Client: My target is lipid A deacylase from Alteromonadales: MWLRASLVVLIISSFSSFADEIHVAGAYSTDQLRGVRAGYRVTDLPIELPSWIGSPDVHLEAALNHWQDSNNTADNITAFTISPILSWHVAGAERPLYIEAGIGGSYFDKTRIADRHLSTQFQFEDRVSLSWQYSPSSEARVALGYTHYSNADIKRPNDGLDFLWMSWVLPF

My starting design is a 72-residue minibinder: SPAGKLEAGLLALLALLIAENAKDPKDKEDVIKAGKDLYDSANNPDFDPDDTIKKAFVLFGATVKVLVVAKQ

Here is the predicted structure of the unmutated complex.
């Protein structure tokens, strides 16, 4: 486990010659789960999508997540995620506002947390969020979003997980 | 399942749109094959969940390679 996580971090770090971001988030679930996420986002990719999609920027985010049952912290999941993210600049010139969406994949170390049965370590990560550069003199952003994890009924039970999260985004 | 078919289809579509940007034609071909294999697995009348998961991993890996190479 540690070797694979270290390898992924090393690979991502090796490609940091372009604009990159650190994402740090807190997450909360209606199922009384809470957690943290630390993400590395690769931006400034020369990827163009068709104009009918709105020509968003394409980013790639890799993240490590740790969630626990608020009522029993020994009941927890650590998850690694990799997701392409589409980012649309929707408002603001000096303090731009973005709508972001992503469909990605994840690998959970366990298949059960609280009363949720996930059945598979693989889970799709579906995300939508609003991200805002709150100052014209800083590239940092705050984001508020929603993430849904499910195996899309590949195996049942597929209870899934749902998180509302807030993130601080630190470009470097 | 209908939910699995939709998710696999959306993922495959996004991966193929990204793959149009691949610097190496081999990497584009790898994404196309992986997307087709995932779609076929998810829609197979003899559905095998383990096979579909494996195909999803292959597609994600191939798509990530396109993005990593594009960054370089």
């Amino acid at each position: 486990m540690w070797l694979r996580a270290s390898l992924v971090v090393l690979i991502i770090s090796s490609f940091s010659s372009f604009a990159d971001e650190i994402h740090v988030a807190g997450a909360y679930s209606t199922d009384q789960l809470r957690g943290v996420r630390a993400g590395y986002r690769v931006t400034d990719l020369p990827i163009e999508l068709p104009s009918w999609i709105g020509s968003p920027d394409v980013h790639l985010e890799a993240a490590l997540n740790h969630w626990q049952d608020s009522n029993n912290t020994a009941d927890n999941i650590t998850a690694f995620t990799i997701s392409p993210i589409l980012s649309w600049h929707v408002a603001g010139a000096e303090r731009p506002l973005y709508i972001e969406a992503g469909i990605g994949g994840s690998y959970f170390d366990k298949t059960r947390i609280a009363d949720r049965h996930l059945s598979t370590q693989f889970q799709f990560e579906d995300r939508v969020s609003l991200s805002w550069q709150y100052s014209p003199s800083s590239e940092a952003r705050v984001a508020l979003g929603y993430t849904h994890y499910s195996n899309a009924d590949i195996k049942r039970p597929n209870d899934g997980l749902d998180f509302l999260w807030m993130s601080w985004v630190l470009p470097f | 399942s209908p939910a699995g078919k939709l998710e696999a289809g959306l993922l495959a579509l996004l991966a193929l749109l990204i793959a149009e940007n691949a610097k190496d034609p081999k990497d584009k071909e790898d994404v196309i094959k992986a997307g087709k294999d995932l779609y076929d697995s998810a829609n197979n009348p003899d559905f095998d969940p383990d096979d579909t998961i494996k195909k999803a991993f292959v597609l994600f890996g191939a798509t990530v390679k396109v993005l990593v190479v594009a960054k370089q």

How does it sit?

Consultant: Its first and third helices lie across a largely hydrophobic patch of target strands, including P84, I103, F122 and F124, and reach the target loops around I47 and I154. All structures and binding changes here are a computational model's predictions, not measurements.

Client: What about E to Q at position 7? The glutamate touches target F124 and A152, close to the negative D126.

Consultant: That design ranks about the same, so the start remains the template, the best design so far. Glutamine keeps both contacts and hydrogen-bonds to target D126, but relieving the charge repulsion apparently brings no net gain.

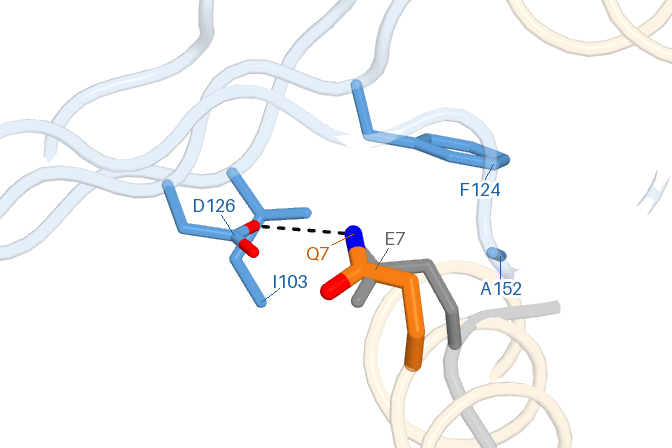
E to Q at position 7, with the old side chain gray, the new one orange and target I103, F124, D126 and A152 blue. Throughout, dashed lines are the polar contacts of just the one model drawn; the text counts only contacts that most of the models share.

Client: Suppose we combine E to D at position 7, L to F at 11, V to L at 64 and L to K at 67? Binder E7 and L11 meet target F124, V64 grazes target L60 and I82, and L67 rests on target I47 and L60.

Consultant: It ranks far worse and is dropped. The prediction cannot place this binder reliably, so no contacts explain the loss. Lysine in a greasy site is one suspect.

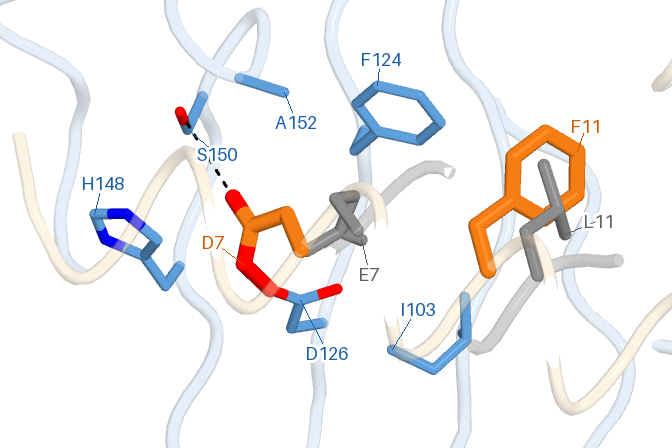
E to D at position 7 and L to F at 11, near target I103, F124 and D126.

Client: How about S to Y at position 1, E to W at 7, L to W at 10 and N to L at 21? The originals touch target D153, F124, I103 and I47, respectively.

Consultant: This comes out far behind, again without a trustworthy pose, and the template stays. The large rings may crowd the first helix's binding face, but no single mutation can be blamed.

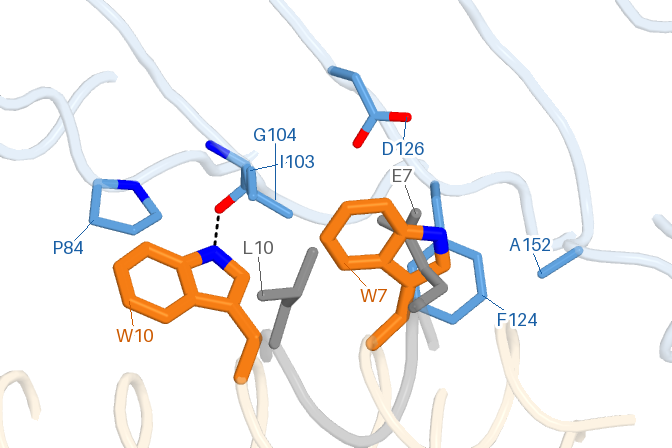
E to W at position 7 and L to W at 10, near target P84, I103, F124 and D126.

Client: And L to F at position 11 alone, where leucine leans on target F124?

Consultant: That is predicted to strengthen binding greatly, and it becomes the template. Phenylalanine keeps target F124 and reaches I103 and G104, while binder E7 gains hydrogen bonds to target S150 and the A152 backbone. Glycine has no side chain, so the ring probably covers a hollow that leucine leaves open. Its companions in the earlier combination apparently mask this benefit.

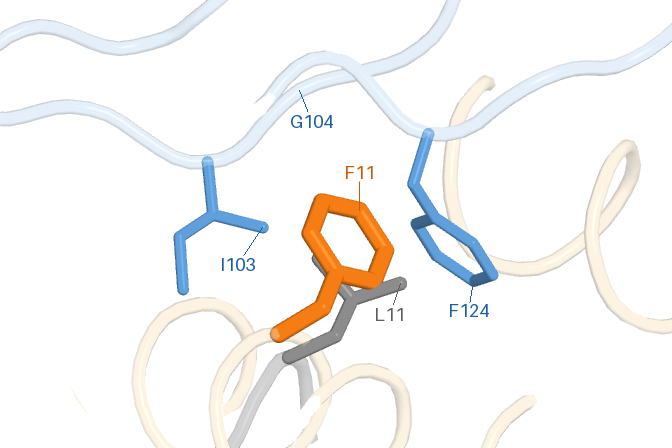
L to F at position 11, beside target I103, G104 and F124.

Client: What of V to L at position 69? The valine has no lasting contact with the target.

Consultant: The ranking is essentially unchanged, so valine stays. Leucine finds no steady partner either, which likely leaves its extra carbon nothing to do.

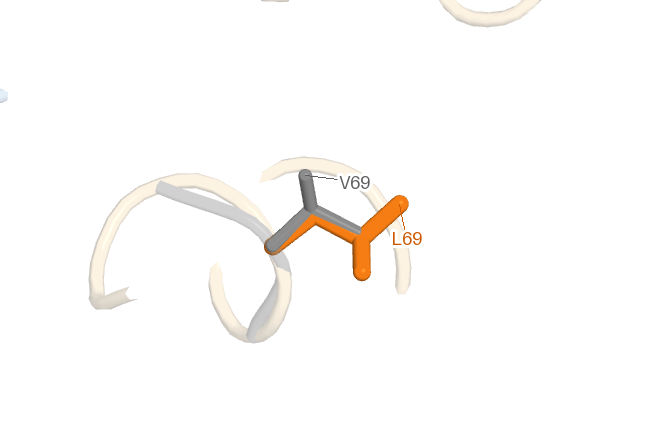
V to L at position 69, with no target residue near enough to draw.

Client: How does F to H at position 60 fare? That ring lies over target I82, G104 and G105.

Consultant: It ranks better, and H60 joins the template. Histidine keeps those contacts, adds target F122, and hydrogen-bonds to the backbone of target I82 and G105. Its ring nitrogens probably satisfy backbone groups that phenylalanine can only cover.

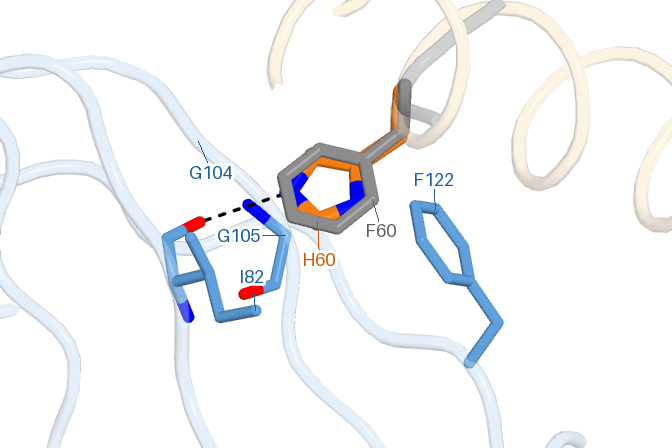
F to H at position 60, among target I82, G104, G105 and F122.

Client: Binder A8 only brushes target A152. What happens with A to I at position 8?

Consultant: It comes out level and is not kept. Isoleucine reaches target A152 and I154, but extra contact with this loop seems to count for little by itself.

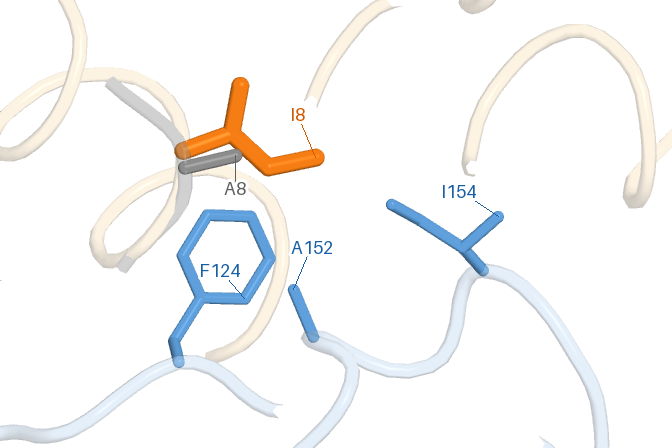
A to I at position 8, near target F124, A152 and I154.

Client: And F to I at position 57, which sits against target F122?

Consultant: Predicted binding hardly moves, so the template keeps phenylalanine. Isoleucine holds target F122 and adds Y107, suggesting that this contact does not need an aromatic ring.

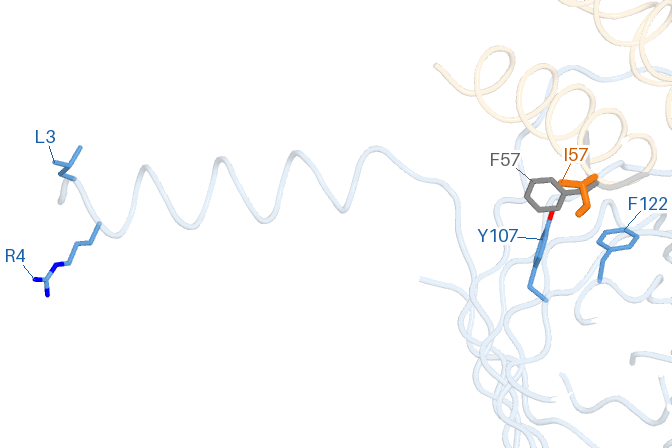
F to I at position 57, with target Y107 and F122.

Client: Consider L to F at position 14, N to F at 21, V to F at 64 and Q to Y at 72. Binder L14 touches target P84 and L86, and N21 touches target I47 and hydrogen-bonds to the E48 backbone. Binder V64 meets target I82, while Q72 skims target S14.

Consultant: Together they are predicted to weaken binding greatly, and none is kept. Binder F14 now meets target P84 and I103, F64 meets target F80 and I82, and Y72 has no steady partner. Binder F21 shifts to target L45 and L60, losing the backbone bond, and binder L17 leaves target P50. The added bulk may unseat the helices, though the mutations' effects cannot be separated.

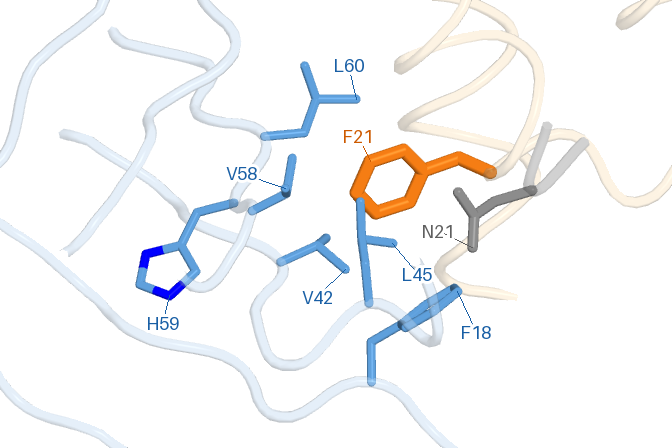
N to F at position 21, with the old binder laid onto the new pose near target L45, V58 and L60.

Client: What about S to N at position 1, A to I at 8, A to I at 12 and F to A at 47? Binder S1 hydrogen-bonds to target D153, A8 grazes target A152, A12 has no steady contact, and F47 touches target I154.

Consultant: This design comes out ahead and becomes the template. Binder N1 keeps the bond to target D153, and I8 meets target A152 and I154, while binder I12 and A47 have no steady partners. I8 may take over from the lost phenylalanine, but it makes no difference alone, so the credit belongs to the group. The contacts do not clearly explain the gain.

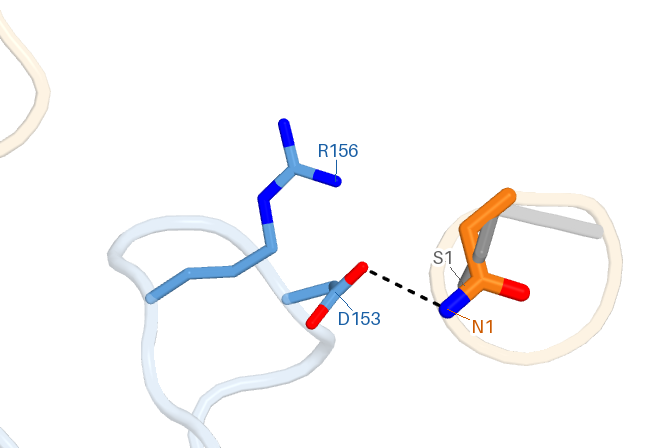
S to N at position 1, beside target D153 and R156.

Client: Binder H60 nestles against the strands and bonds to the backbone of target I82 and G105. What does H to N at position 60 do?

Consultant: It ranks about even, and histidine stays. Asparagine gives up the ring's packing but preserves the backbone hydrogen bonds, which suggests that those bonds are what matters most here.

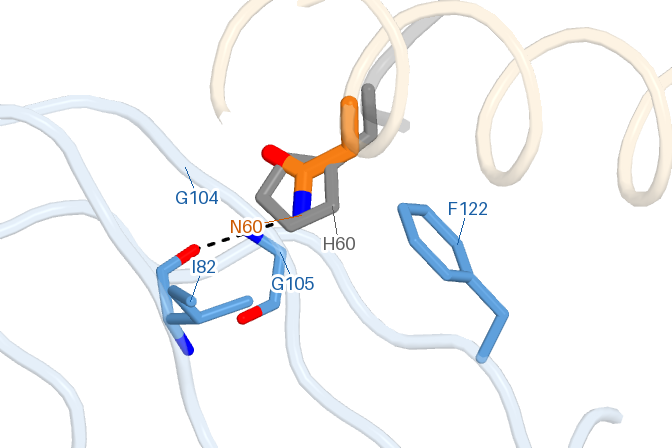
H to N at position 60, among target I82, G104, G105 and F122.

Client: Take E to Y at position 7, F to H at 11, L to F at 14 and N to T at 21. In the template, E7 bonds to target S150, F11 covers target I103, G104 and F124, L14 touches target P84 and L86, and N21 bonds to the target's E48 backbone.

Consultant: The result is roughly a tie, so the template holds. Binder Y7 and H11 both hydrogen-bond to target D126 and still touch F124. Binder F14 adds target I103, while T21 touches target I47 without the backbone bond. Gains and losses may cancel.

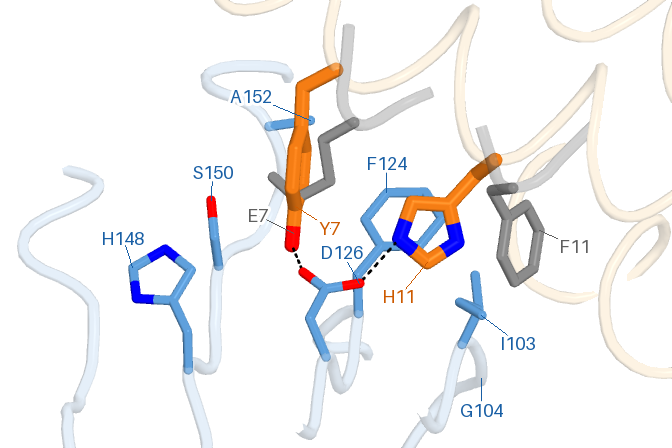
E to Y at position 7 and F to H at 11, near target I103, F124, D126 and S150.

Client: And L to V at position 67, where leucine rests on target I47 and L60?

Consultant: Neither ranks clearly ahead, and leucine remains. Valine keeps target L60 and trades I47 for L45, so this greasy patch seems to accept a smaller hydrophobic residue.

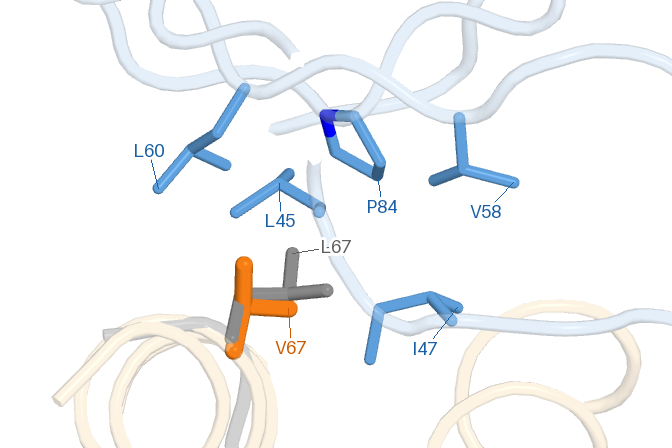
L to V at position 67, near target L45, I47 and L60.

Client: What about I to M at position 18? The isoleucine contacts target P84.

Consultant: Expected binding is much the same, and the mutation is left out. Methionine extends to target I47 as well, but binder L14 and N21 lose packing, so contact is probably just redistributed.

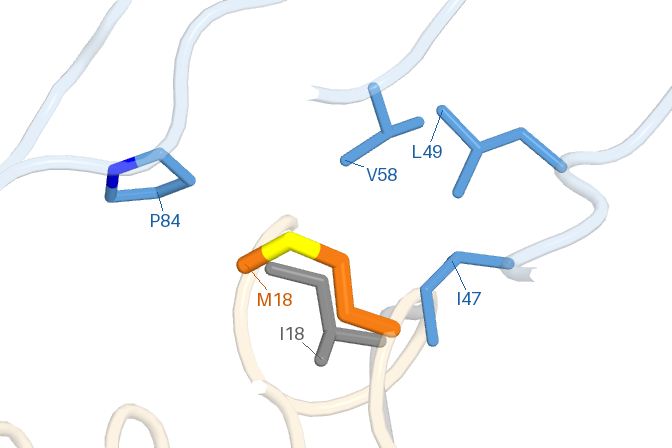
I to M at position 18, near target I47, L49 and P84.

Client: Binder P49 lies against target I154 and K155. How does P to D at position 49 compare?

Consultant: It ranks alongside the template, which keeps proline. Aspartate touches the same residues but shows no salt bridge to target K155, so a nearby opposite charge is apparently not enough.

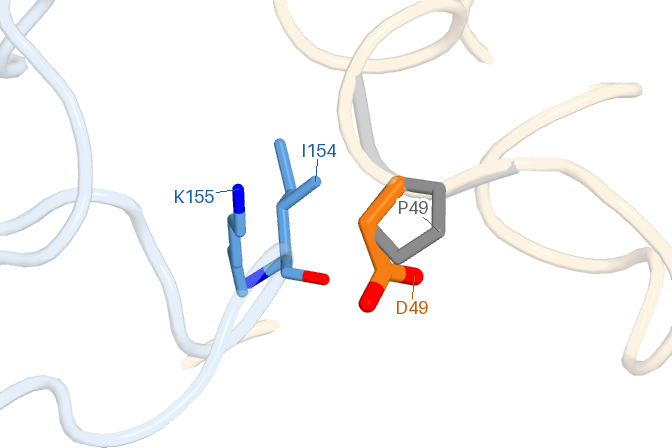
P to D at position 49, beside target I154 and K155.

Client: And L to K at position 10, where leucine touches target I103?

Consultant: No real change is predicted, and leucine stays. Lysine forms a salt bridge with target D126, but leaves I103, and binder E7 loses its bond to target S150. The new charge pair may only repay those costs.

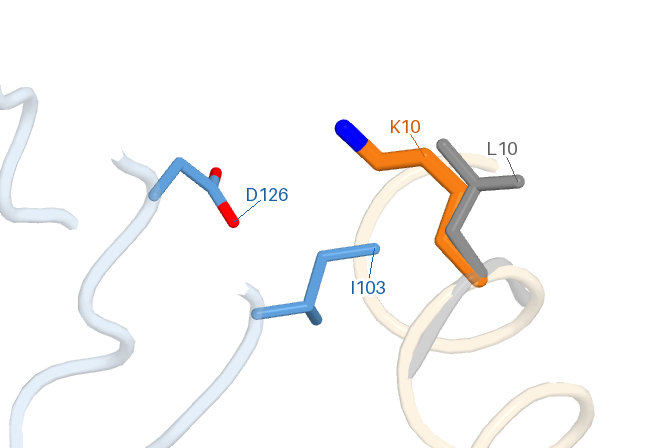
L to K at position 10, with target I103 and D126.

Client: What of L to Q at position 17, I to M at 18, A to G at 56 and F to K at 57? Binder L17 touches target P50, I18 target P84, A56 target F122 and F124, and F57 target F122.

Consultant: The design comes out even, leaving the template unchanged. Binder Q17 keeps target P50, M18 adds target I47, G56 only skims target F122, and K57 lies along target Y107 and F122. Long polar side chains can pack through their carbon stems, which may explain the tolerance.

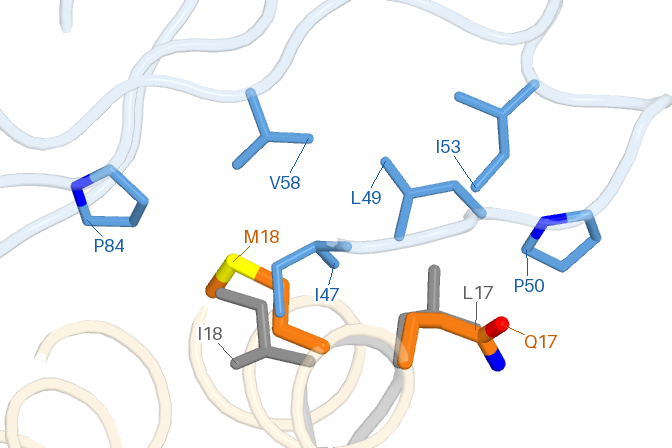
I to M at position 18 and L to Q at 17, near target I47, P50 and P84.

Client: Which design ranks best overall?

Consultant: The current template, which ranks far better than the start: NPAGKLEIGLFILLALLIAENAKDPKDKEDVIKAGKDLYDSANNPDADPDDTIKKAFVLHGATVKVLVVAKQ

It carries L to F at position 11 and F to H at 60, plus the group of S to N at 1, A to I at 8 and 12, and F to A at 47. Its interface is predicted with confidence.

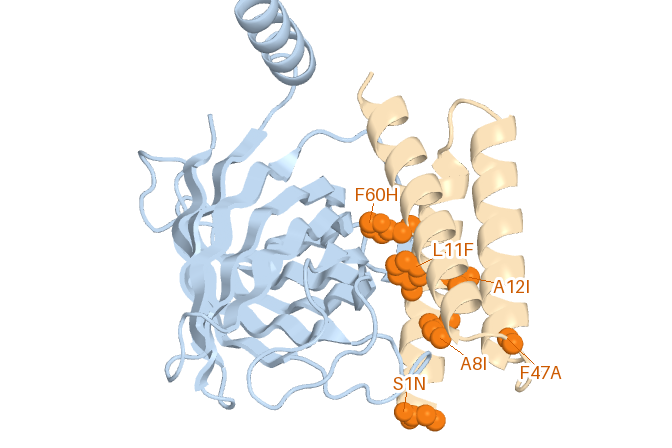
The whole final complex, with the target pale blue, the binder pale orange and side chains that differ from the start as orange spheres.

Client: So what does this target want from a binder?

Consultant: The predictions favor a flat ring at binder position 11, covering target I103, G104 and F124, and histidine or asparagine at binder position 60, hydrogen-bonding to the backbone of target I82 and G105. Around these, the favored design has hydrophobic residues at 14, 18, 53, 64 and 67, and modest polar ones at 1 and 21 that bond to the target's loops. Binder positions 7, 10, 49 and 57 tolerate some change, and new polar contacts with target D126 bring no net predicted gain. The combinations to avoid are those adding several bulky rings in place of smaller residues and, more tentatively, those placing a charge at binder position 67.